Engineer: The surface this minibinder covers on the DUF3168 domain-containing protein is made of strands, loops and the end of a helix, and is rich in lysine and arginine.

The target sequence is: MTRVLADILPAVRGWLDANMAGVLVRDNVPAKWTPAQGSLLTVADDSGPAHWPVKSQHMLRLTAYAAGRDDAVRIATVAAGKLAESNPRPPGVANIKGGDMGGVLDGRDKATGAMFASVLLTAQARTVEV

The starting binder is: SIKNELRDKLSDELDDMSEEVKKYDLSAKYRKKVIKLQEKLIDIALDVDTYNSKKIMDEKLEEHKSILDDIRDVLEEAAQ

In silico complex, binder last:
């Protein structure tokens, strides 16, 4: 048996897909995607200091891409707020620390021409034996 | 929500206990005992969605406190 950090992205991505109507949810910006196709939300796990050996900590980075800044900010902040208030939590997620939510970082994505907005949110899960 | 407040409390208590455990240089025997008890703590947090009455929530809070005490007992035994 080997103890490993949890991989919570599939559960978080699935939860966001079910709760963010009208927004494409992915791990990465798809090839050749542009804001003309609609709005996009990406979720990444930037990791974090674990409480090894039992608990893992995950800095989730939620990034919205849209044609305009205001839509990108709205999508990112709504996604973060919905996750922070989720009940039940996404499967395998023990807690989401809404008090540790980061502020909004926004900008322009040169590769796609989209405006983006990003929010950081801390999630905690149990380590897994494989 | 009340469930999310419970999740926050359980998580903070587990984190505090994890920091306390770090102060001990545990043999493999005692480390394994502590890990099993810590697993029980986080499993209570994972199951919070199922606690659908104040009575059940109070029982789980008492169970969580009892497990924290069991960890303290193992640490005291290990330090002797």
């Amino acid at each position: 048996m080997t103890r490993v950090l949890a991989d919570i992205l599939p559960a978080v991505r699935g939860w966001l897909d079910a709760n963010m109507a009208g927004v494409l949810v992915r791990d990465n910006v798809p090839a050749k995607w542009t804001p003309a196709q609609g709005s996009l939300l990406t979720v990444a796990d930037d990791s974090g200091p674990a409480h090894w050996p039992v608990k893992s900590q995950h800095m989730l980075r939620l990034t919205a891409y849209a044609a305009g800044r205001d839509d990108a900010v709205r999508i990112a902040t709504v996604a973060a707020g919905k996750l922070a208030e989720s009940n039940p939590r996404p499967p395998g997620v023990a807690n989401i620390k809404g008090g540790d939510m980061g502020g909004v970082l926004d900008g322009r994505d040169k590769a796609t021409g989209a405006m983006f907005a990003s929010v950081l949110l801390t999630a905690q899960a149990r380590t897994v034996e494989v | 929500s009340i469930k999310n407040e419970l999740r926050d409390k359980l998580s903070d208590e587990l984190d505090d206990m994890s920091e306390e455990v770090k102060k001990y240089d545990l043999s493999a025997k005692y480390r394994k005992k502590v890990i099993k008890l810590q697993e029980k703590l986080i499993d209570i947090a994972l199951d919070v969605d199922t606690y659908n009455s104040k009575k059940i929530m109070d029982e789980k809070l008492e169970e969580h406190k009892s497990i924290l005490d069991d960890i303290r007992d193992v640490l005291e035994e290990a330090a002797q």

Analyst: The binder's first helix runs from target Glu85 past Asn95 and Lys97 to Lys55 and His51. Its second lies against target Val54, Ala94 and Arg126. All structures and binding outcomes here are computed, and none is measured.

Engineer: I'm worried that D15Q with S18H might wreck binding. Should I be?

Analyst: Yes, binding is predicted to worsen sharply. Binder Asp15 forms a salt bridge with target Lys55 and rests against target His51, which binder Ser18 only grazes. Glutamine gives up the charge, a plausible cost, but this design has no reliable placement and either mutation could be responsible.

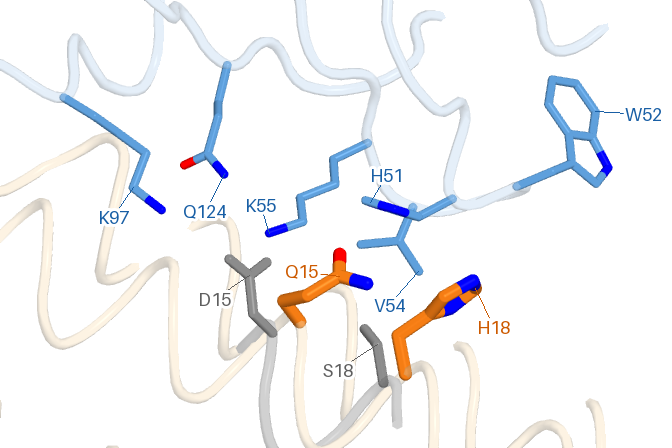
D15Q and S18H near target His51 and Lys55, with old side chains gray, new ones orange and target residues blue. Dashes in these pictures mark polar contacts in a single prediction; some don't hold up in repeat predictions, and the text doesn't count them.

Engineer: If we swap in I42M, does the binder hold on any differently?

Analyst: Yes, its predicted hold weakens. Ile42, on the binder's second helix, sits among target Val54, Lys55, Ala94 and Arg126. Flexible methionine may fit less well in this background, though its contacts are uncertain.

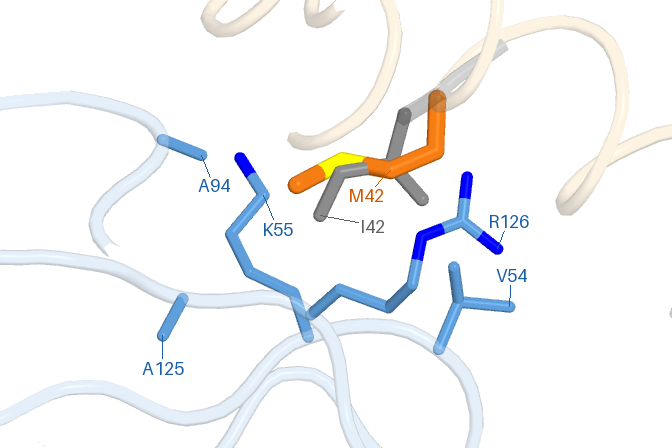
I42M beside target Val54, Lys55, Ala94 and Arg126.

Engineer: Would you expect N4Y with I42Y to help the binder engage?

Analyst: No, they are expected to hinder it greatly. Binder Asn4 hydrogen-bonds to target Arg89 and the backbone of target Glu85 and Ser86, while binder Ile42 has close neighbours. Tyrosine may be too bulky at either site, but there is no dependable structure to show it.

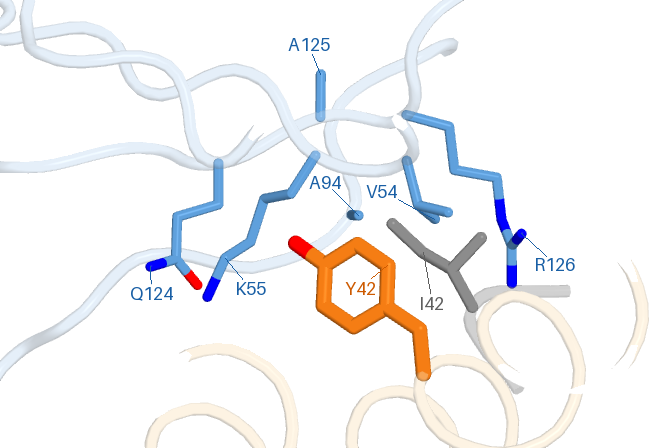
I42Y among target Val54, Lys55, Ala94 and Arg126.

Engineer: Is R7F with E19D better, worse or the same as the incumbent, our best design so far?

Analyst: Far worse, by prediction, with no clear docking. Binder Arg7 hydrogen-bonds to target Asn87 and lies against target Arg89 and Asn95, whereas binder Glu19 hardly reaches target His51. Phenylalanine cannot make that hydrogen bond, so I suspect R7F, though it is not isolated.

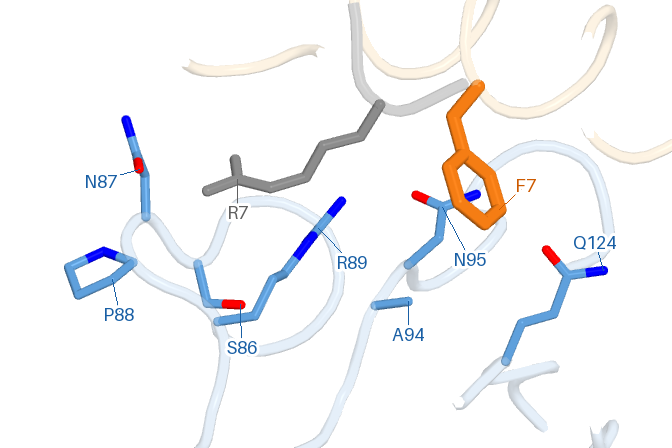
R7F near target Asn87, Arg89 and Asn95.

Engineer: Should N4Y alone be considered a downgrade?

Analyst: Yes, a large predicted downgrade, and the bound arrangement becomes uncertain. The small amide of binder Asn4 suits close hydrogen bonding to the target backbone, which a long aromatic side chain probably cannot reproduce.

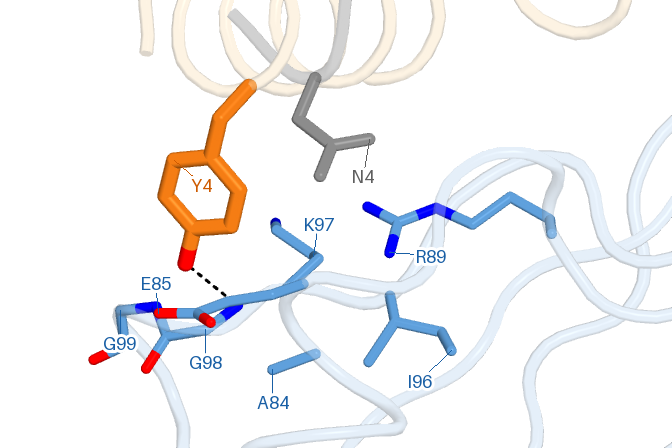
N4Y beside target Ala84, Glu85 and Arg89.

Engineer: I'm deciding whether to order S1L. Does it bind better or worse?

Analyst: Neither, it is predicted to be about the same. Ser1, at the binder's tip, brushes target Glu85 and Asn87, and leucine brushes only Glu85. The position seems too peripheral to matter much, and the starting design remains the incumbent.

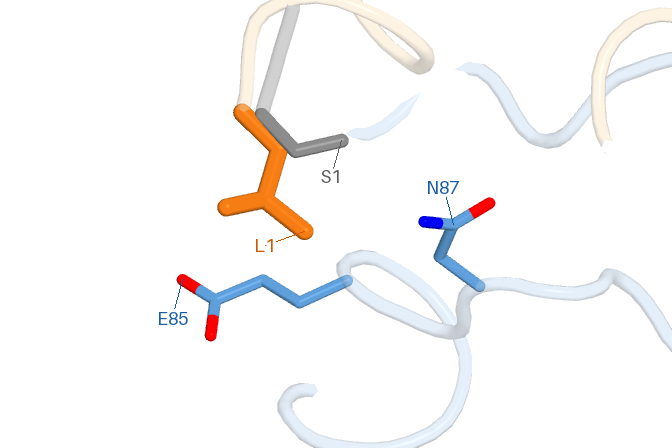
S1L near target Glu85 and Asn87.

Engineer: Should I worry that I42E might wreck binding?

Analyst: Yes, predicted binding falls steeply, with no trustworthy placement. Although target Lys55 and Arg126 are positive, binder Ile42 also touches the target's nonpolar Val54 and Ala94. Burying a carboxylate there probably costs more than the nearby charges repay.

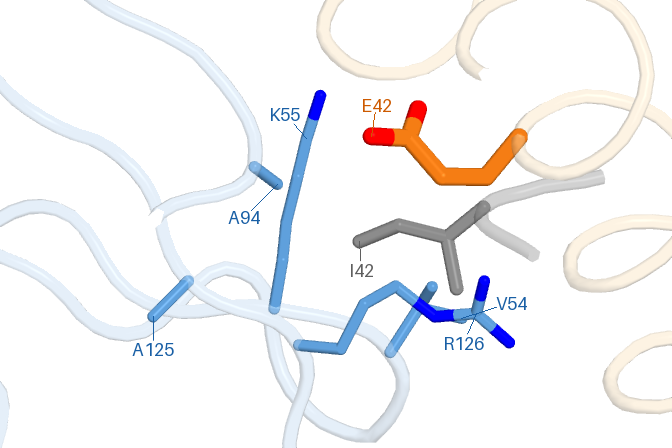
I42E among target Val54, Lys55, Ala94 and Arg126.

Engineer: With R7E and Q38W swapped in, does the hold change?

Analyst: Yes, the modelled hold is weaker. Glutamate would remove the like-charge pairing of binder Arg7 with target Arg89, but may forfeit the bond to target Asn87. Tryptophan adds bulk where binder Gln38 meets target Val54. The new contacts are too uncertain to separate these effects.

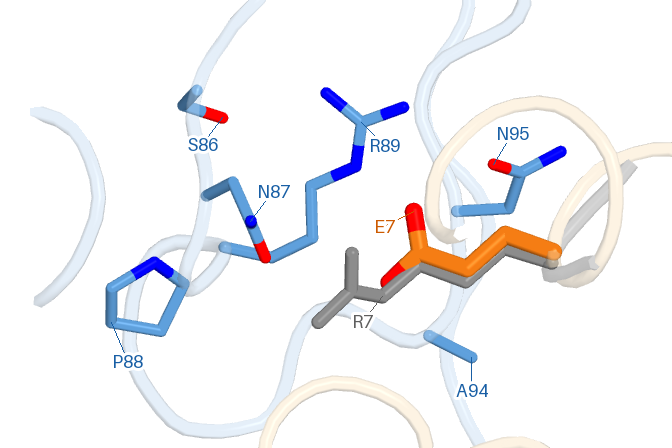
R7E laid onto the earlier design's pose, near target Asn87, Arg89 and Asn95.

Engineer: Would you expect D8Y with D15Y to help engagement?

Analyst: No, the prediction is much poorer engagement. Binder Asp8 hydrogen-bonds to target Asn95, and binder Asp15 pairs with target Lys55. The design finds no convincing position, perhaps because two large neutral rings replace short acids facing a positive surface.

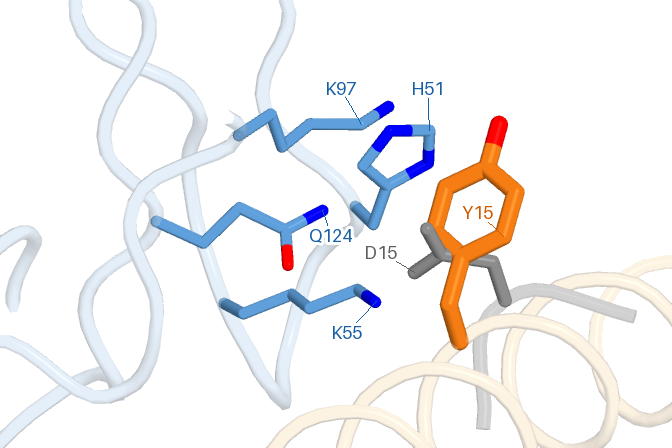
D15Y near target His51, Lys55, Lys97 and Gln124.

Engineer: Is E39L better, worse or the same as the incumbent?

Analyst: Better, as computed. Binder Glu39 forms salt bridges with target Arg3 and Arg126, but also sits near the target's negative Glu129. Leucine lies against both arginines and target Val54. Elsewhere, binder Asp43 gains packing against target Arg126, and binder Ser11 loses its hydrogen bond to target Lys55. Nonpolar contact and relief of repulsion apparently outweigh the lost bridges. This design becomes the incumbent.

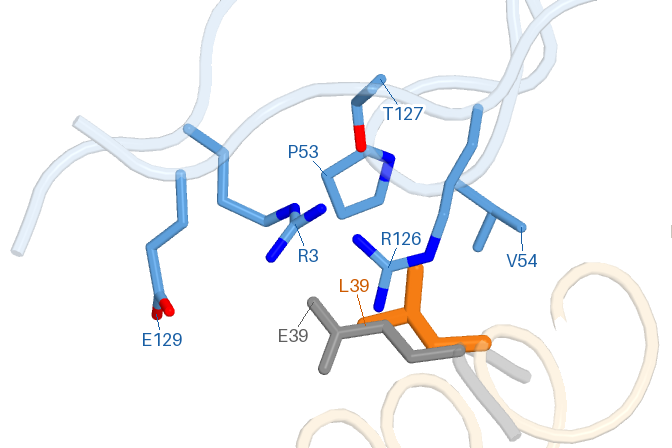
E39L beside target Arg3, Val54, Arg126 and Glu129.

Engineer: Does adding D8N and S11D count as a downgrade?

Analyst: No, it is predicted to be a lateral move. Binder Asn8 keeps the hydrogen bond to target Asn95. Binder Ser11 touches that residue and bonds to target Gln124, while Asp11 instead forms salt bridges with target Lys55 and Lys97. Binder Asp15 also loses a hydrogen bond to target Gln124, so gains and losses may cancel. Neither mutation is kept.

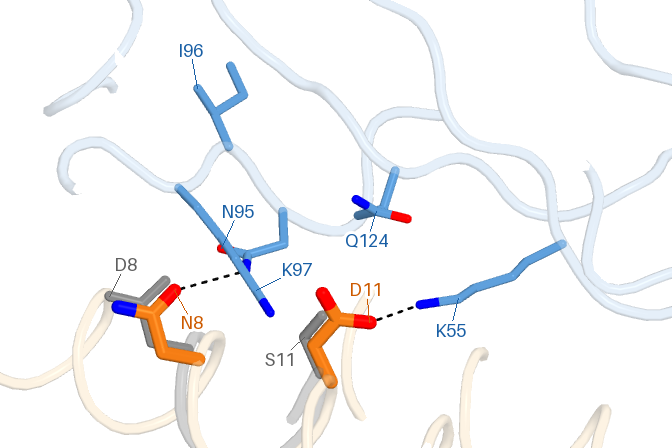
S11D and D8N near target Lys55, Asn95, Lys97 and Gln124.

Engineer: I'm considering ordering L14H with I42M. Does that bind better or worse than the incumbent?

Analyst: Far better, according to the prediction. Binder His14 rests on target Lys55, as leucine does. Binder Met42 keeps isoleucine's contacts with target Lys55 and Arg126 but not Ala94. Binder Ile35 gains contact with target Val54, while binder Asp43 loses its packing on target Arg126.

These shifts do not explain so large a gain. Since I42M alone hurts the starting design, the difference could lie in His14, in nearby binder Leu39, or in the combination. Both mutations join E39L in the incumbent.

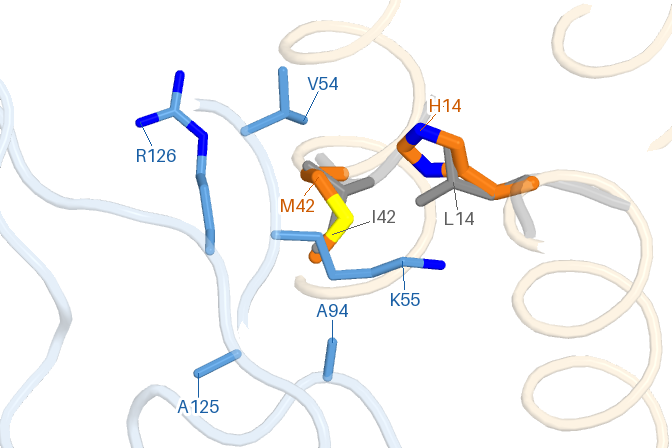
I42M and L14H, with target Val54, Lys55, Ala94 and Arg126.

Engineer: I'm worried about D8K with D49K. Should I be?

Analyst: Yes, binding is predicted to be much worse. Binder Asp8 bonds to target Asn95, and binder Asp49 touches target Pro88. Turning both acids into lysines plausibly repels this positive surface, though no reliable complex shows how.

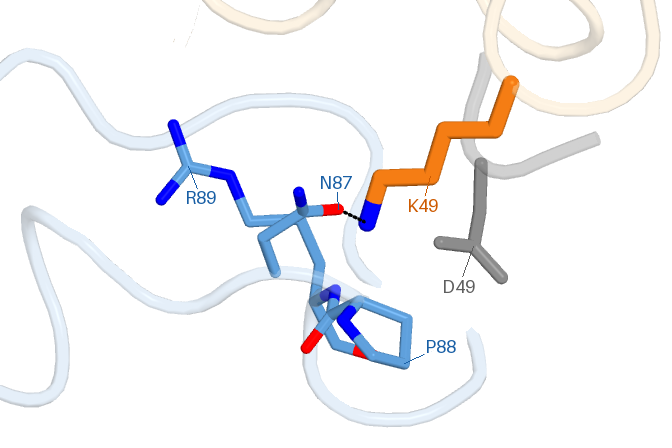
D49K near target Asn87, Pro88 and Arg89.

Engineer: If we swap in N4W and H14L, does the binder hold differently?

Analyst: Yes, it is predicted to lose much of its hold, and its placement is unclear. Tryptophan replaces the binder amide that bonds to the target backbone, echoing N4Y. The return to leucine beside target Lys55 may also cost something, but this pair cannot tell us what binder His14 is worth.

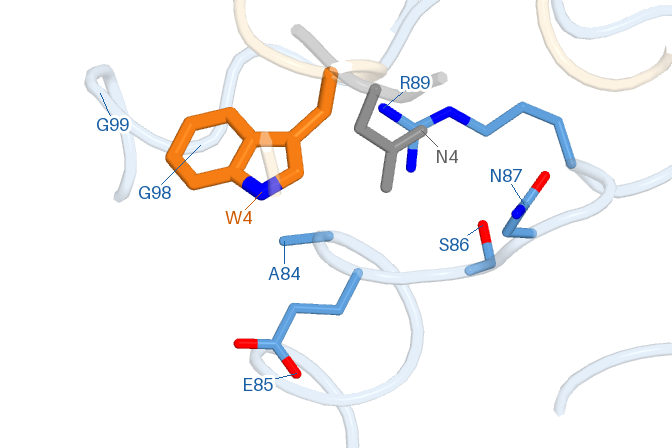
N4W beside target Glu85, Ser86, Asn87 and Arg89.

Engineer: Would you expect D12Q with D15I to help?

Analyst: No, they are expected to hinder binding severely. In the incumbent, binder Asp12 pairs with target Lys97, and binder Asp15 bridges target Lys55 and Lys97 while bonding to Gln124. The new contacts are unresolved, but neutral side chains cannot form those salt bridges, which is the likely cause.

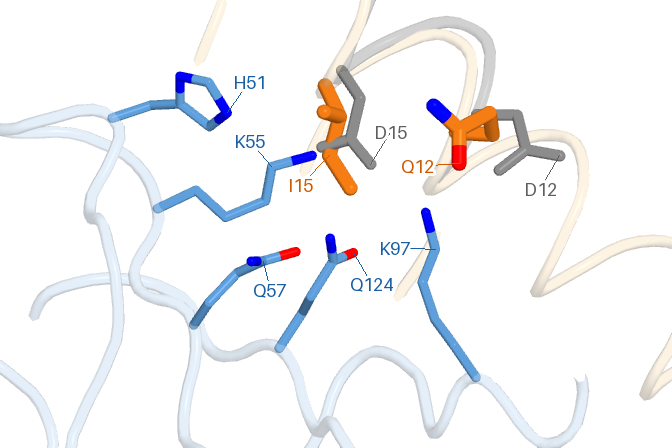
D15I and D12Q laid onto the earlier design's pose, near target Lys55, Lys97 and Gln124.

Engineer: How does Q38K compare: better, worse or the same?

Analyst: Worse, in the prediction. Glutamine and lysine both lean on target Val54, so the contacts offer no explanation. Extra positive charge may be unwelcome, and the binder keeps Gln38.

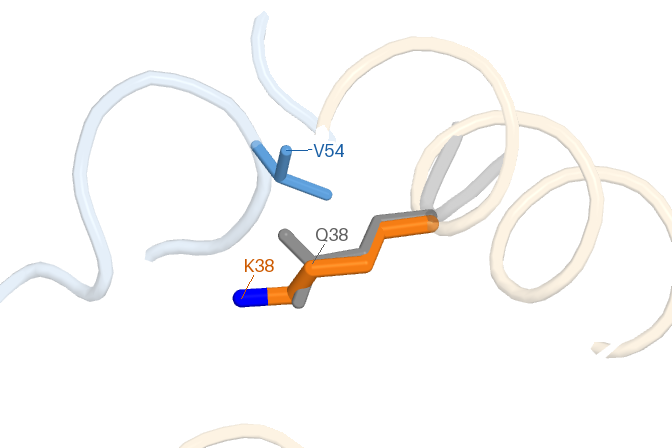
Q38K beside target Val54.

Engineer: Should we regard K9I with S18T as a downgrade?

Analyst: No, it is a predicted upgrade. Binder Ser18 rests on target His51, and threonine keeps that contact while also touching and hydrogen-bonding to target Lys55. Binder Arg7 gains a backbone hydrogen bond to target Asn95. Neither residue at binder position 9 makes lasting target contact. Threonine, offering both a methyl and a hydroxyl, is the more visible explanation, but isoleucine could contribute indirectly. Both are carried forward.

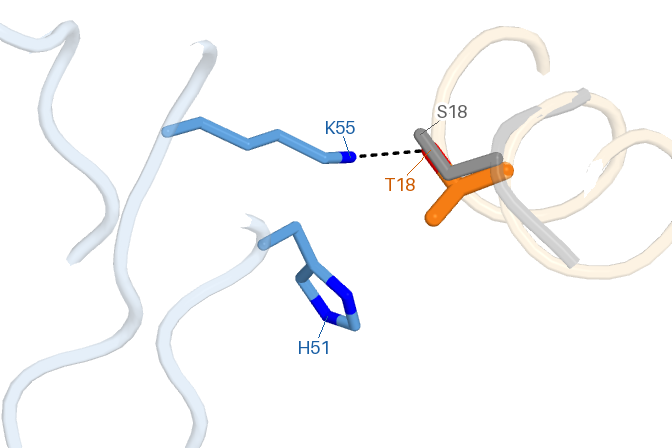
S18T beside target His51 and Lys55.

Engineer: Before I decide on ordering S11F, does it bind better or worse than the incumbent?

Analyst: Worse, with a large drop in predicted binding. Binder Ser11 hydrogen-bonds to target Asn95, whereas phenylalanine presses against target Ala94, Asn95 and Gln124. Meanwhile binder Arg7 loses its packing and backbone bond with target Asn95, and binder Asp12 loses its salt bridge to target Lys97. The ring seems to gain contact at its neighbours' expense, so serine stays.

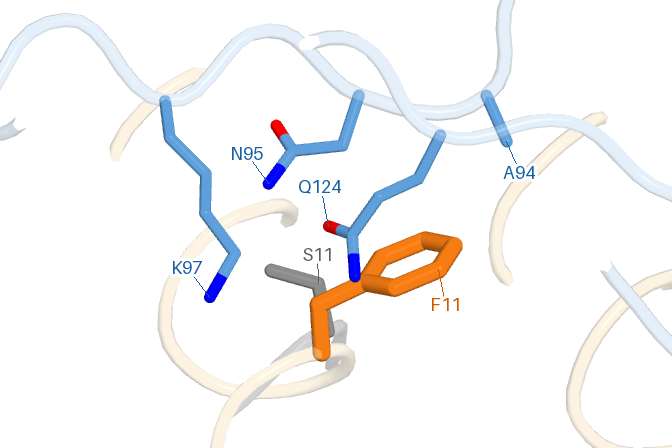
S11F among target Ala94, Asn95, Lys97 and Gln124.

Engineer: Which design ranks best overall?

Analyst: The one carrying K9I, L14H, S18T, E39L and I42M. It is predicted to bind far better than the start, and its interface is modelled with confidence.

Its sequence is: SIKNELRDILSDEHDDMTEEVKKYDLSAKYRKKVIKLQLKLMDIALDVDTYNSKKIMDEKLEEHKSILDDIRDVLEEAAQ

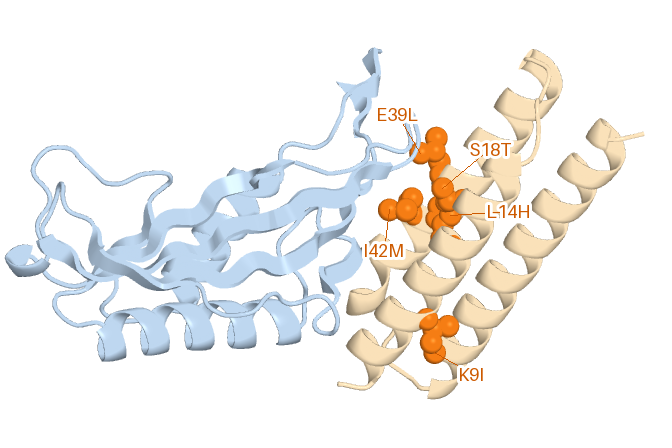
The whole final complex, with the target pale blue, the binder pale orange and side chains that differ from the start as orange spheres.

Engineer: What does this target want from a binder?

Analyst: Along the binder's first helix, the predictions favor mostly compact polar side chains. Asn4 bonds to the target backbone, and Arg7, Asp8 and Ser11 gather around target Asn95. The binder's Asp12 and Asp15 supply negative charge for the target's lysines, while its His14 and Thr18 sit against target Lys55.

On the second helix, they favor nonpolar packing by Ile35, Leu39, Met42 and Leu46 across target Val54, Ala94 and Arg126, with binder Asp43 pairing with that arginine. Met42 is favored only in designs that also carry His14 and Leu39.

They argue against aromatic rings at binder positions 4 and 11, an acid at 42 and lysine at 38. On the evidence of paired mutations, they also disfavor neutralizing or reversing the charge of several interface acids at once, and every design that gives up binder Asp15 is predicted to fare far worse.